Client: The site takes in the catalytic cysteine of GlpE, a bacterial thiosulfate sulfurtransferase.

The target sequence is: MNNFKRISTTDANELILRQTNLIDIRDQNSFNTRHIDNAINLNDENIESFIKEADKKIPTIVYCYHGHSSQNAAQYLSSMGFTEVYSVDGGFEDWKKSVI

My starting antibody Fv is: VH: QVQLVQSGGEVKKPGASVKVSCKASGYRLGLLAISWVRQAPGQGLEWMGWIPLYPGAANYEQKFQGRVTMTTDTSTGTAYMELRSLTSDDTAVYYCARFSWITFSGSPDYYGDVWGQGTTVTVSS VL: DIQLTQSPDSLAVSLGERATINCKSSQSLLDSDSGKNDLAWYQQKPGQPPKLLIYWASTRASGVPDRFSGSGSGTDFTLTISSLQAEDVAVYYCQQDYGLTTTFGGGTKVDIK

The two are predicted to dock like this:
Amino acid sequence: MNNFKRISTTDANELILRQTNLIDIRDQNSFNTRHIDNAINLNDENIESFIKEADKKIPTIVYCYHGHSSQNAAQYLSSMGFTEVYSVDGGFEDWKKSVI
Amino acid sequence: QVQLVQSGGEVKKPGASVKVSCKASGYRLGLLAISWVRQAPGQGLEWMGWIPLYPGAANYEQKFQGRVTMTTDTSTGTAYMELRSLTSDDTAVYYCARFSWITFSGSPDYYGDVWGQGTTVTVSS
Amino acid sequence: DIQLTQSPDSLAVSLGERATINCKSSQSLLDSDSGKNDLAWYQQKPGQPPKLLIYWASTRASGVPDRFSGSGSGTDFTLTISSLQAEDVAVYYCQQDYGLTTTFGGGTKVDIK
Repeated sequence: MNNFKRISTTDANELILRQTNLIDIRDQNSFNTRHIDNAINLNDENIESFIKEADKKIPTIVYCYHGHSSQNAAQYLSSMGFTEVYSVDGGFEDWKKSVI
Repeated sequence: QVQLVQSGGEVKKPGASVKVSCKASGYRLGLLAISWVRQAPGQGLEWMGWIPLYPGAANYEQKFQGRVTMTTDTSTGTAYMELRSLTSDDTAVYYCARFSWITFSGSPDYYGDVWGQGTTVTVSS
Repeated sequence: DIQLTQSPDSLAVSLGERATINCKSSQSLLDSDSGKNDLAWYQQKPGQPPKLLIYWASTRASGVPDRFSGSGSGTDFTLTISSLQAEDVAVYYCQQDYGLTTTFGGGTKVDIK
């Protein structure tokens, strides 16, 4: 089974200093209100384009509100050929407390 | 709307393999994952694993790891499940079903709402 | 592993009467990201694939009659058929989609008394 890894917000802050696919799966209103800089809001309308066009060889970091739904999304992206996939424990609700 | 049509029933000897097909139509790329679920006679539903209907990797339930191979042919929209080293305990109806594993807020992107008609596999000496 | 326990294993209900089916999960199915319970109910008639009735514990799937309702949260869930019809004779399954793998309850057979 292809797998993702769970990471802390501290580790996520280090990873995003490099070239990454940073993926926010929260609803559009939440994303528009506030999100981690350079995140892509992944949804039904852009998932097909993202899968076709993204660089699958760089780290992919997935976050949601609290870190549960992002695990399912991370597993899905891993199965679609993304080679290094992470889910952020605590989600945006924790990450927003430590954003650099 | 998604429709799933499965291959016909099969009778197999112990030790053989079976490969069941599931042809999908009406789906969008990146939103369809095919789950395989089996049901032995008089028994409940048993989840076996899933595969995206896209070039990618399958995700197997631990019980079936090493005996099952799930593949796709995206040019025809067909998923396959091959179960090897059959025993009589593998006699069951095998279903494919739509399960999306990505949940986007405000949209129910998944349910087991579309099922194939089932494929009966009988393993007898 | 998340285990689902259904009760009763079978029940017989007079036409027009209420049928109640319970599903208990070994852990909470409340998804903090969605605010929804990742619990579904299916109906299965002999020789047919399962049919989705309820998802998110209480949301009826399209085309499902109003007499089917789901309730509960966390670990305890109920499917109710408010006025049993002849076509409702079937086996009913709960299913969780909270974990990275899905599991089904053992089923509840509903018959006409």

Consultant: I'll mark heavy and light chain residues H: and L:, numbering each chain sequentially, and leave target residues unprefixed. Every structure and binding change here is computed, with no measurement to confirm it.

Client: Is H:D109E an improvement over the starting design?

Consultant: No, it's predicted to be on par. Neither acid holds a contact with the target, and a new contact between H:Trp101 and Tyr76 brings no evident benefit. We keep the start as the working design.

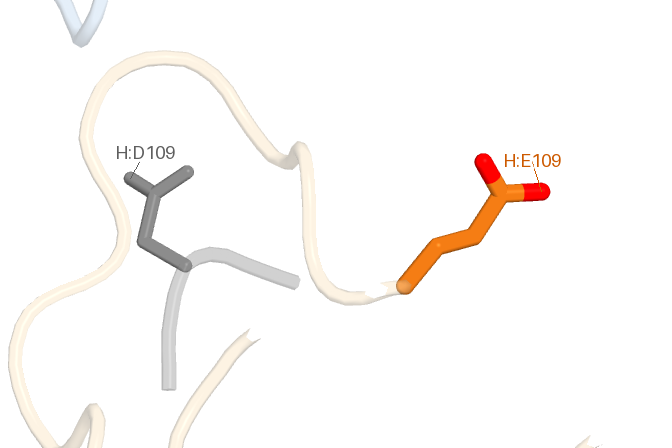
H:D109E has no target residue near enough to draw; close-ups show old side chains in gray, new ones in orange and target residues in blue. These views use one predicted model apiece and draw its polar contacts as dashes; the discussion ignores those that don't recur across predictions.

Client: I'm planning to introduce H:P108W/H:Y110F. What happens to binding?

Consultant: Predicted binding increases, and this becomes the working design. H:Pro108 has no stable contact, whereas tryptophan lies against Ile25, Ile47, Ala73 and Tyr76. Position 110 stays clear of the target with either ring. Covering that hydrophobic patch probably outweighs a few contacts lost elsewhere, though the mutations aren't tested separately.

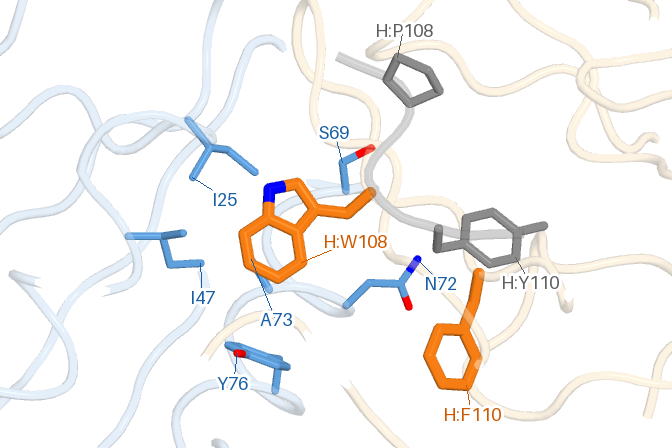
H:P108W/H:Y110F with Ile25, Ile47, Ser69, Asn72, Ala73 and Tyr76.

Client: Could you check whether L:D31N gives the target a stronger partner?

Consultant: Yes, a stronger one in the model, so it carries forward. Both residues rest against His68 and hydrogen-bond to Ser69, leaving the gain unexplained by contacts. Removing a negative charge close to L:Asp33 may help.

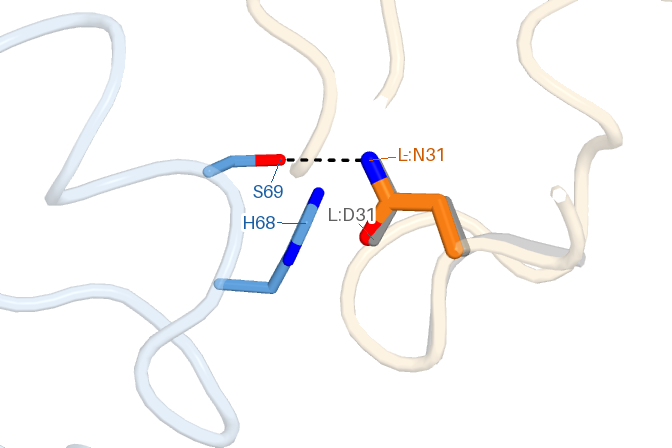
L:D31N with His68 and Ser69.

Client: Which direction does affinity move with H:G30E/H:A57V?

Consultant: It's expected to stay put. Glutamate replaces a glycine that grazes Glu48, bringing like charges together. Valine keeps the backbone bond to Ser79 but only touches Asn2, where alanine's backbone bonds to it. A new salt bridge from H:Arg28 to Asp44 may offset these costs. We take neither mutation.

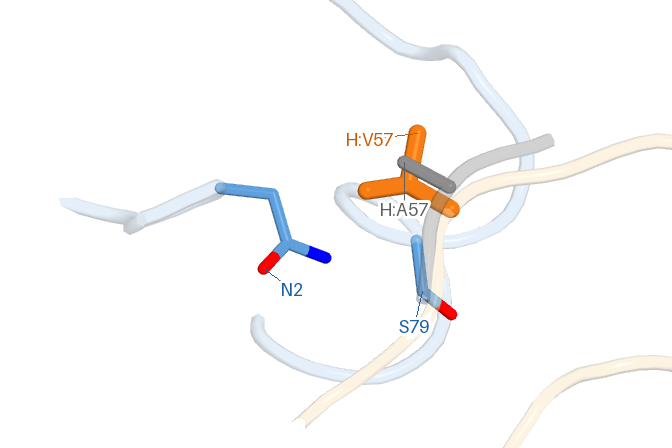
H:A57V with Asn2 and Ser79.

Client: Does H:A58T/L:S32G improve on the working design?

Consultant: No, it's a predicted step backward. Threonine loses the backbone hydrogen bond from H:Ala58 to Asn2, and glycine gives up most of serine's contact with His66. Either loss could be responsible.

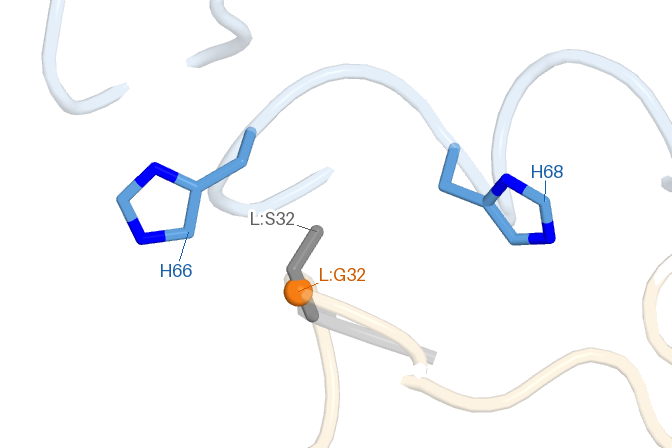
L:S32G with His66 and His68.

Client: What happens to binding if I introduce H:R28E/H:G30P?

Consultant: Computed binding stays put, and we leave both out. Arginine only skims Glu48 in the working design, and glutamate has no lasting contact. Proline sits closer against Glu48 than glycine does, but this edge seems to contribute little.

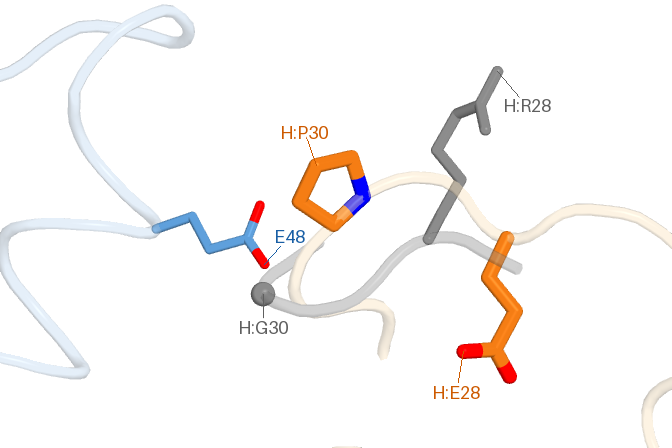
H:R28E/H:G30P with Glu48.

Client: Would H:W101P make a stronger partner?

Consultant: Yes, it's predicted to, and it joins the working design. Proline gives up tryptophan's contact with Tyr76 and makes none itself. However, H:Phe104 now reaches Tyr76 and forms a backbone hydrogen bond to Asp44, while H:Trp108 forms one to Asn72. H:Gly106 loses its bond to Ser69. Proline restricts the backbone, so it may shape CDR-H3 to seat its neighbors better.

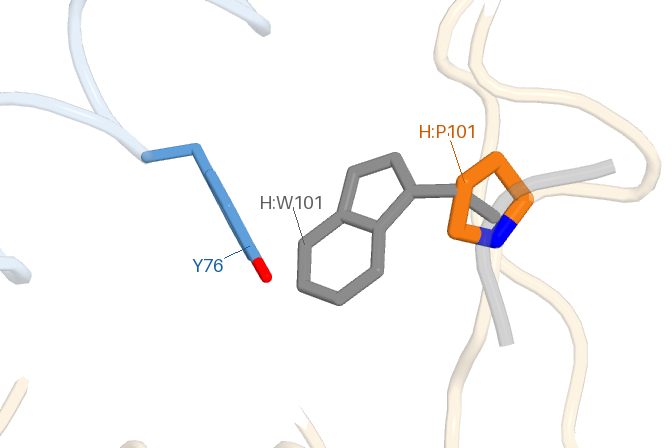
H:W101P with Tyr76.

Client: Which way does affinity go with L:D33L?

Consultant: Sharply downward in the prediction. Aspartate nestles into the loop following Cys64 and hydrogen-bonds to the backbone from Tyr65 through Ser69. Leucine merely touches Tyr65 and His66, and some heavy chain contacts go too. This loop normally receives an anion, so its backbone NH groups probably favor a carboxylate.

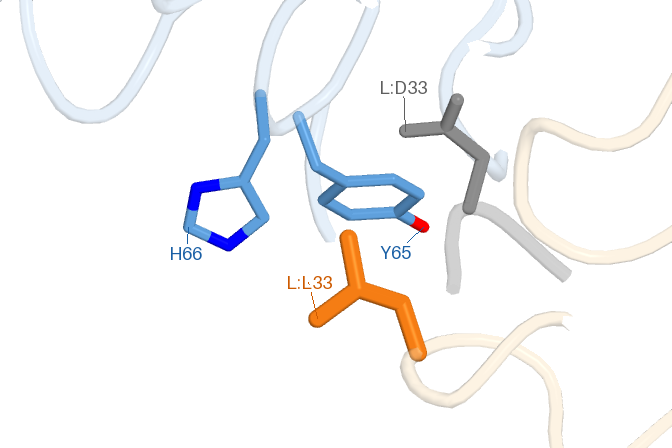
L:D33L with Tyr65 and His66.

Client: Is L:N31Y/L:D33G an improvement?

Consultant: No, it's modelled as a large step backward. Tyrosine keeps the His68 contact and trades asparagine's Ser69 hydrogen bond for one to Asn72. Glycine loses aspartate's bonds to the loop, the antibody shifts, and H:Leu31 leaves Ile47, Glu48 and Ile51. Given the leucine result, I suspect the missing carboxylate.

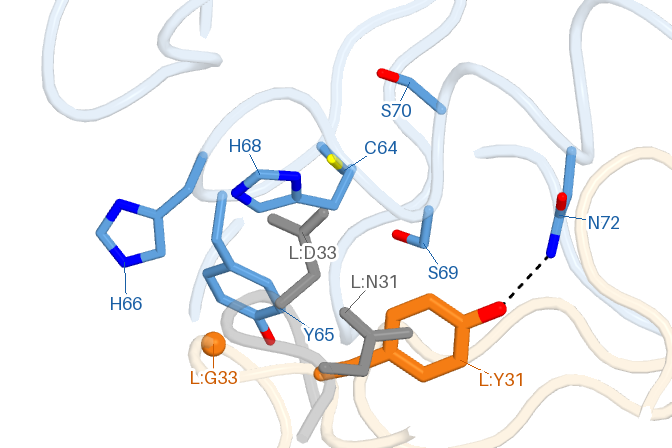
L:N31Y/L:D33G with Cys64, Tyr65, His66, His68, Ser69, Ser70 and Asn72.

Client: Suppose I introduce L:Y98H. What does binding do?

Consultant: It's predicted to hold steady, so tyrosine stays. Both rings lie against His68, and the backbone hydrogen bond to it survives. Apparently either ring serves.

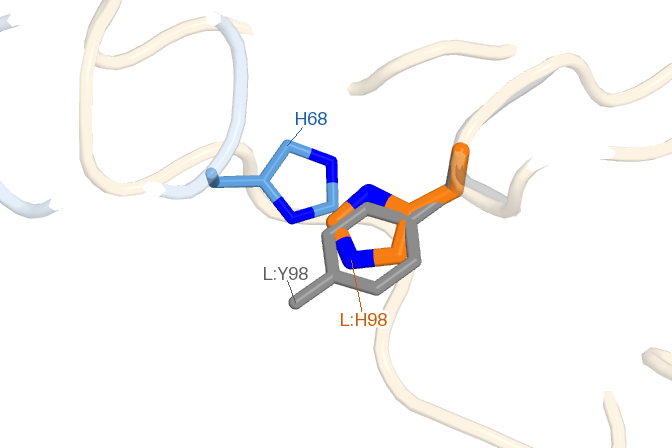
L:Y98H with His68.

Client: Could you check whether H:G106H/H:W108K gives a stronger partner?

Consultant: No, a weaker one by prediction. Histidine reaches Asp27, where glycine only brushes Ile25 and Ser69. Lysine retains none of tryptophan's contacts with Ile25, Leu42, Asn72, Ala73 and Tyr76, and the binding pose moves. A flexible, charged side chain probably suits that hydrophobic patch poorly, though histidine may share the blame.

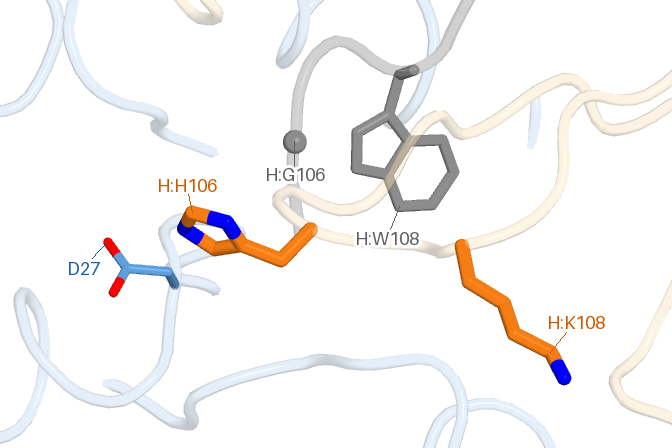
H:G106H/H:W108K with Asp27.

Client: Where does affinity move with H:T103E/H:S107R?

Consultant: Downward, according to the model. Glutamate loses threonine's hydrogen bond to Asp44, an unwelcoming neighbor for another acid. Arginine loses serine's backbone bond to Ser69 and hardly reaches it. Short polar residues seem to fit better, but I can't separate the effects.

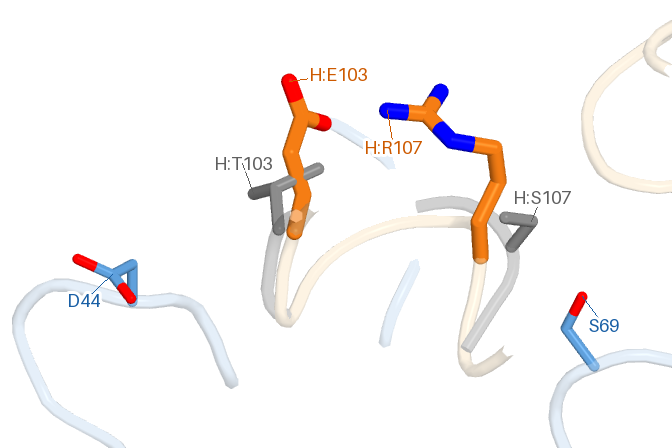
H:T103E/H:S107R with Asp44 and Ser69.

Client: Is L:D33S better than the working design?

Consultant: No, it's predicted to be far worse. Serine touches Tyr65 and bonds to the His66 backbone, but loses the rest of aspartate's network. Being small and polar apparently isn't enough: the loop seems to need aspartate's charge and reach.

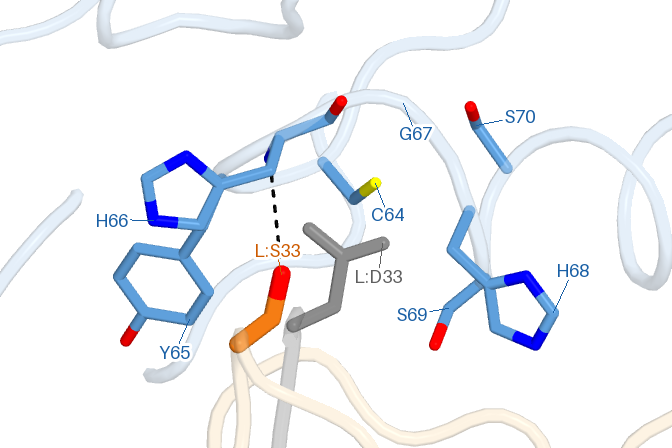
L:D33S with the target stretch from Cys64 to Ser70.

Client: I'm considering H:P52K. What happens to binding?

Consultant: Predicted binding falls steeply. Lysine touches Met80 as proline does, but H:Trp50 loses Tyr76, and H:Tyr54 loses Ile51 and Lys52. Proline may hold CDR-H2 in shape, and a charge is probably unwelcome against methionine.

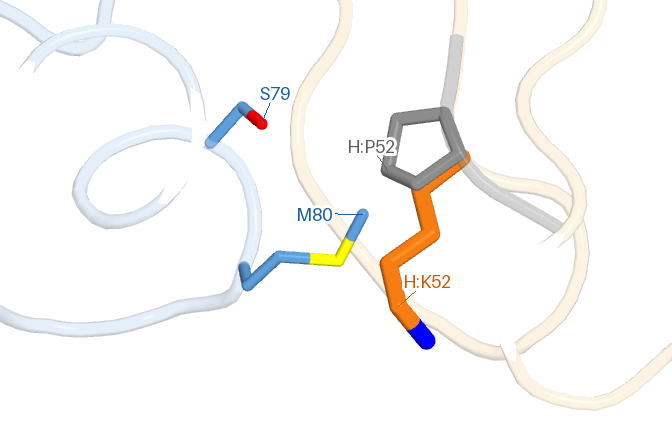
H:P52K with Ser79 and Met80.

Client: Does H:Y54N give the target a stronger partner?

Consultant: No, an equivalent one in the model, and we keep tyrosine. Asparagine drops the contacts with Ile51, Lys52 and Met80, while H:Pro52 picks up Ser79. The ring seems dispensable, so its lost contacts alone are unlikely to explain the H:P52K result.

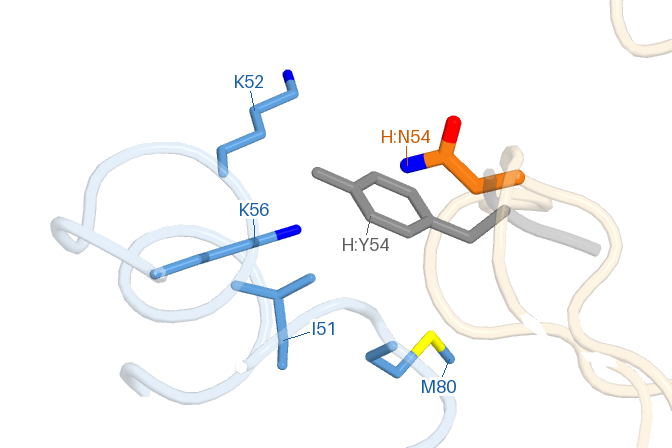
H:Y54N with Ile51, Lys52, Lys56 and Met80.

Client: Which direction does affinity take with H:N59Y?

Consultant: It's expected to go downward. Asparagine hydrogen-bonds to Asn2 and Ser79, whereas tyrosine leans on Met1 and Gln75. Those contacts apparently don't replace the bonds, even with a salt bridge forming between H:Arg28 and Glu48.

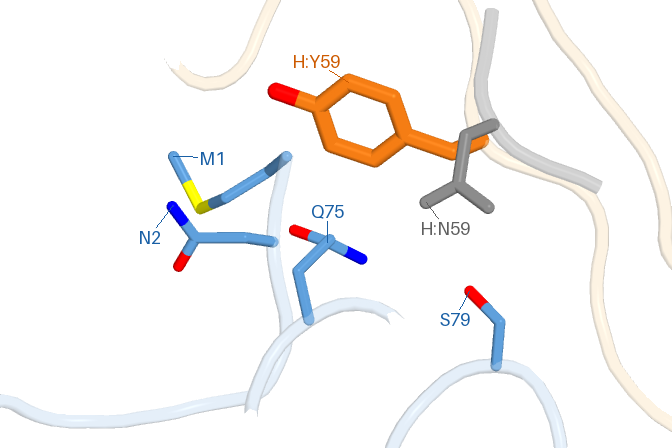
H:N59Y with Met1, Asn2, Gln75 and Ser79.

Client: Is H:S107L/L:D38Y an improvement?

Consultant: No, the prediction is a major step backward. Leucine loses serine's backbone bond to Ser69, although H:Gly106 gains one. Tyrosine grazes Ser69 and Asn72 where aspartate grazes His68, and L:Leu100 leaves Asn72. These modest changes don't explain so large a drop; the added bulk may crowd the loops.

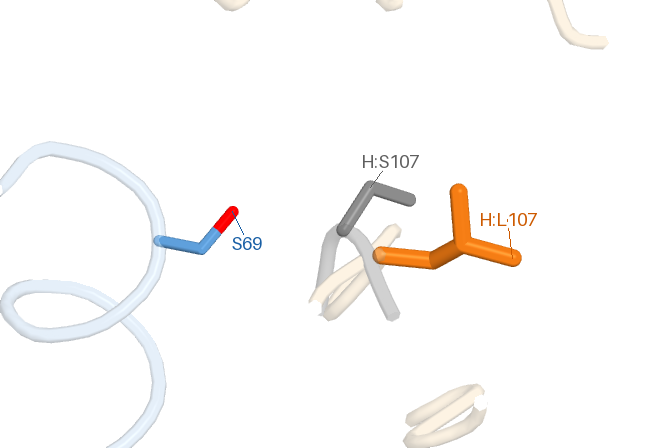
H:S107L with Ser69.

Client: And if I introduce H:F104L/H:G106N, what happens to binding?

Consultant: It stays put in the prediction, so neither is adopted. Leucine keeps phenylalanine's contacts with Asp44 and Ile47 and adds Asn43, but loses Tyr76. Asparagine goes well beyond glycine's light touch, hydrogen-bonding to Ile25, Asp27 and Ser69. Meanwhile H:Phe110 loses its hold on Tyr76, and L:Asp33 sits less snugly against Tyr65. The gains and losses may cancel.

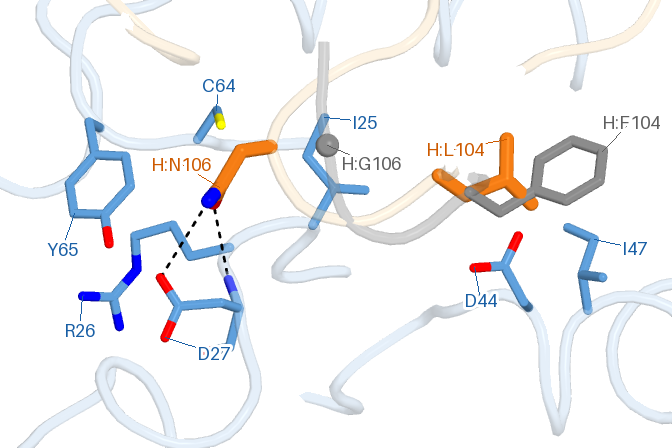
H:F104L/H:G106N with Ile25, Arg26, Asp27, Asp44, Ile47, Cys64 and Tyr65.

Client: Which design comes out best overall?

Consultant: The one carrying H:W101P/H:P108W/H:Y110F/L:D31N. It's predicted to bind far better than the start, with a confidently modelled interface.

Its sequence is: VH: QVQLVQSGGEVKKPGASVKVSCKASGYRLGLLAISWVRQAPGQGLEWMGWIPLYPGAANYEQKFQGRVTMTTDTSTGTAYMELRSLTSDDTAVYYCARFSPITFSGSWDFYGDVWGQGTTVTVSS VL: DIQLTQSPDSLAVSLGERATINCKSSQSLLNSDSGKNDLAWYQQKPGQPPKLLIYWASTRASGVPDRFSGSGSGTDFTLTISSLQAEDVAVYYCQQDYGLTTTFGGGTKVDIK

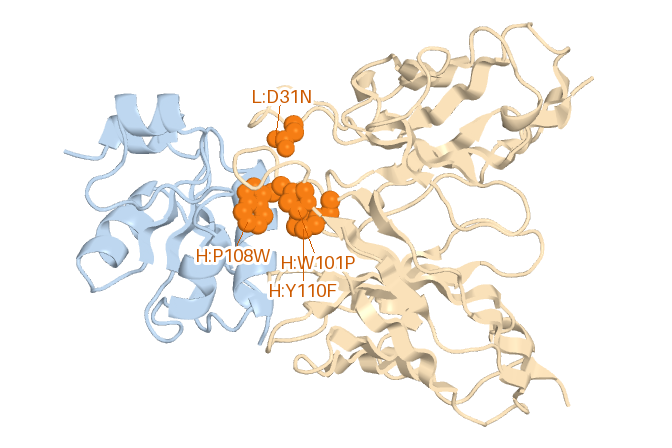
The final complex, with the target in pale blue, the binder in pale orange and side chains that differ from the start as orange spheres.

Client: So what does this target want from a binder?

Consultant: The predictions favor an aspartate at L:33, bonded to the backbone of the loop after Cys64, with a neutral asparagine nearby at L:31. They also favor a large aromatic at H:108, covering the patch around Ile25, Leu42, Ala73 and Tyr76. Prolines suit H:101 and H:52, probably by shaping their loops. Compact polar residues are preferred at H:59, facing Asn2 and Ser79, and tentatively at H:103 and H:107, facing Asp44 and Ser69.

There is more latitude at H:28, H:30, H:54, H:109 and L:98. The predictions argue against replacing L:Asp33 or putting lysine at H:52 or tyrosine at H:59. From paired mutations, they also caution against a charge at H:108 and bulk at H:107.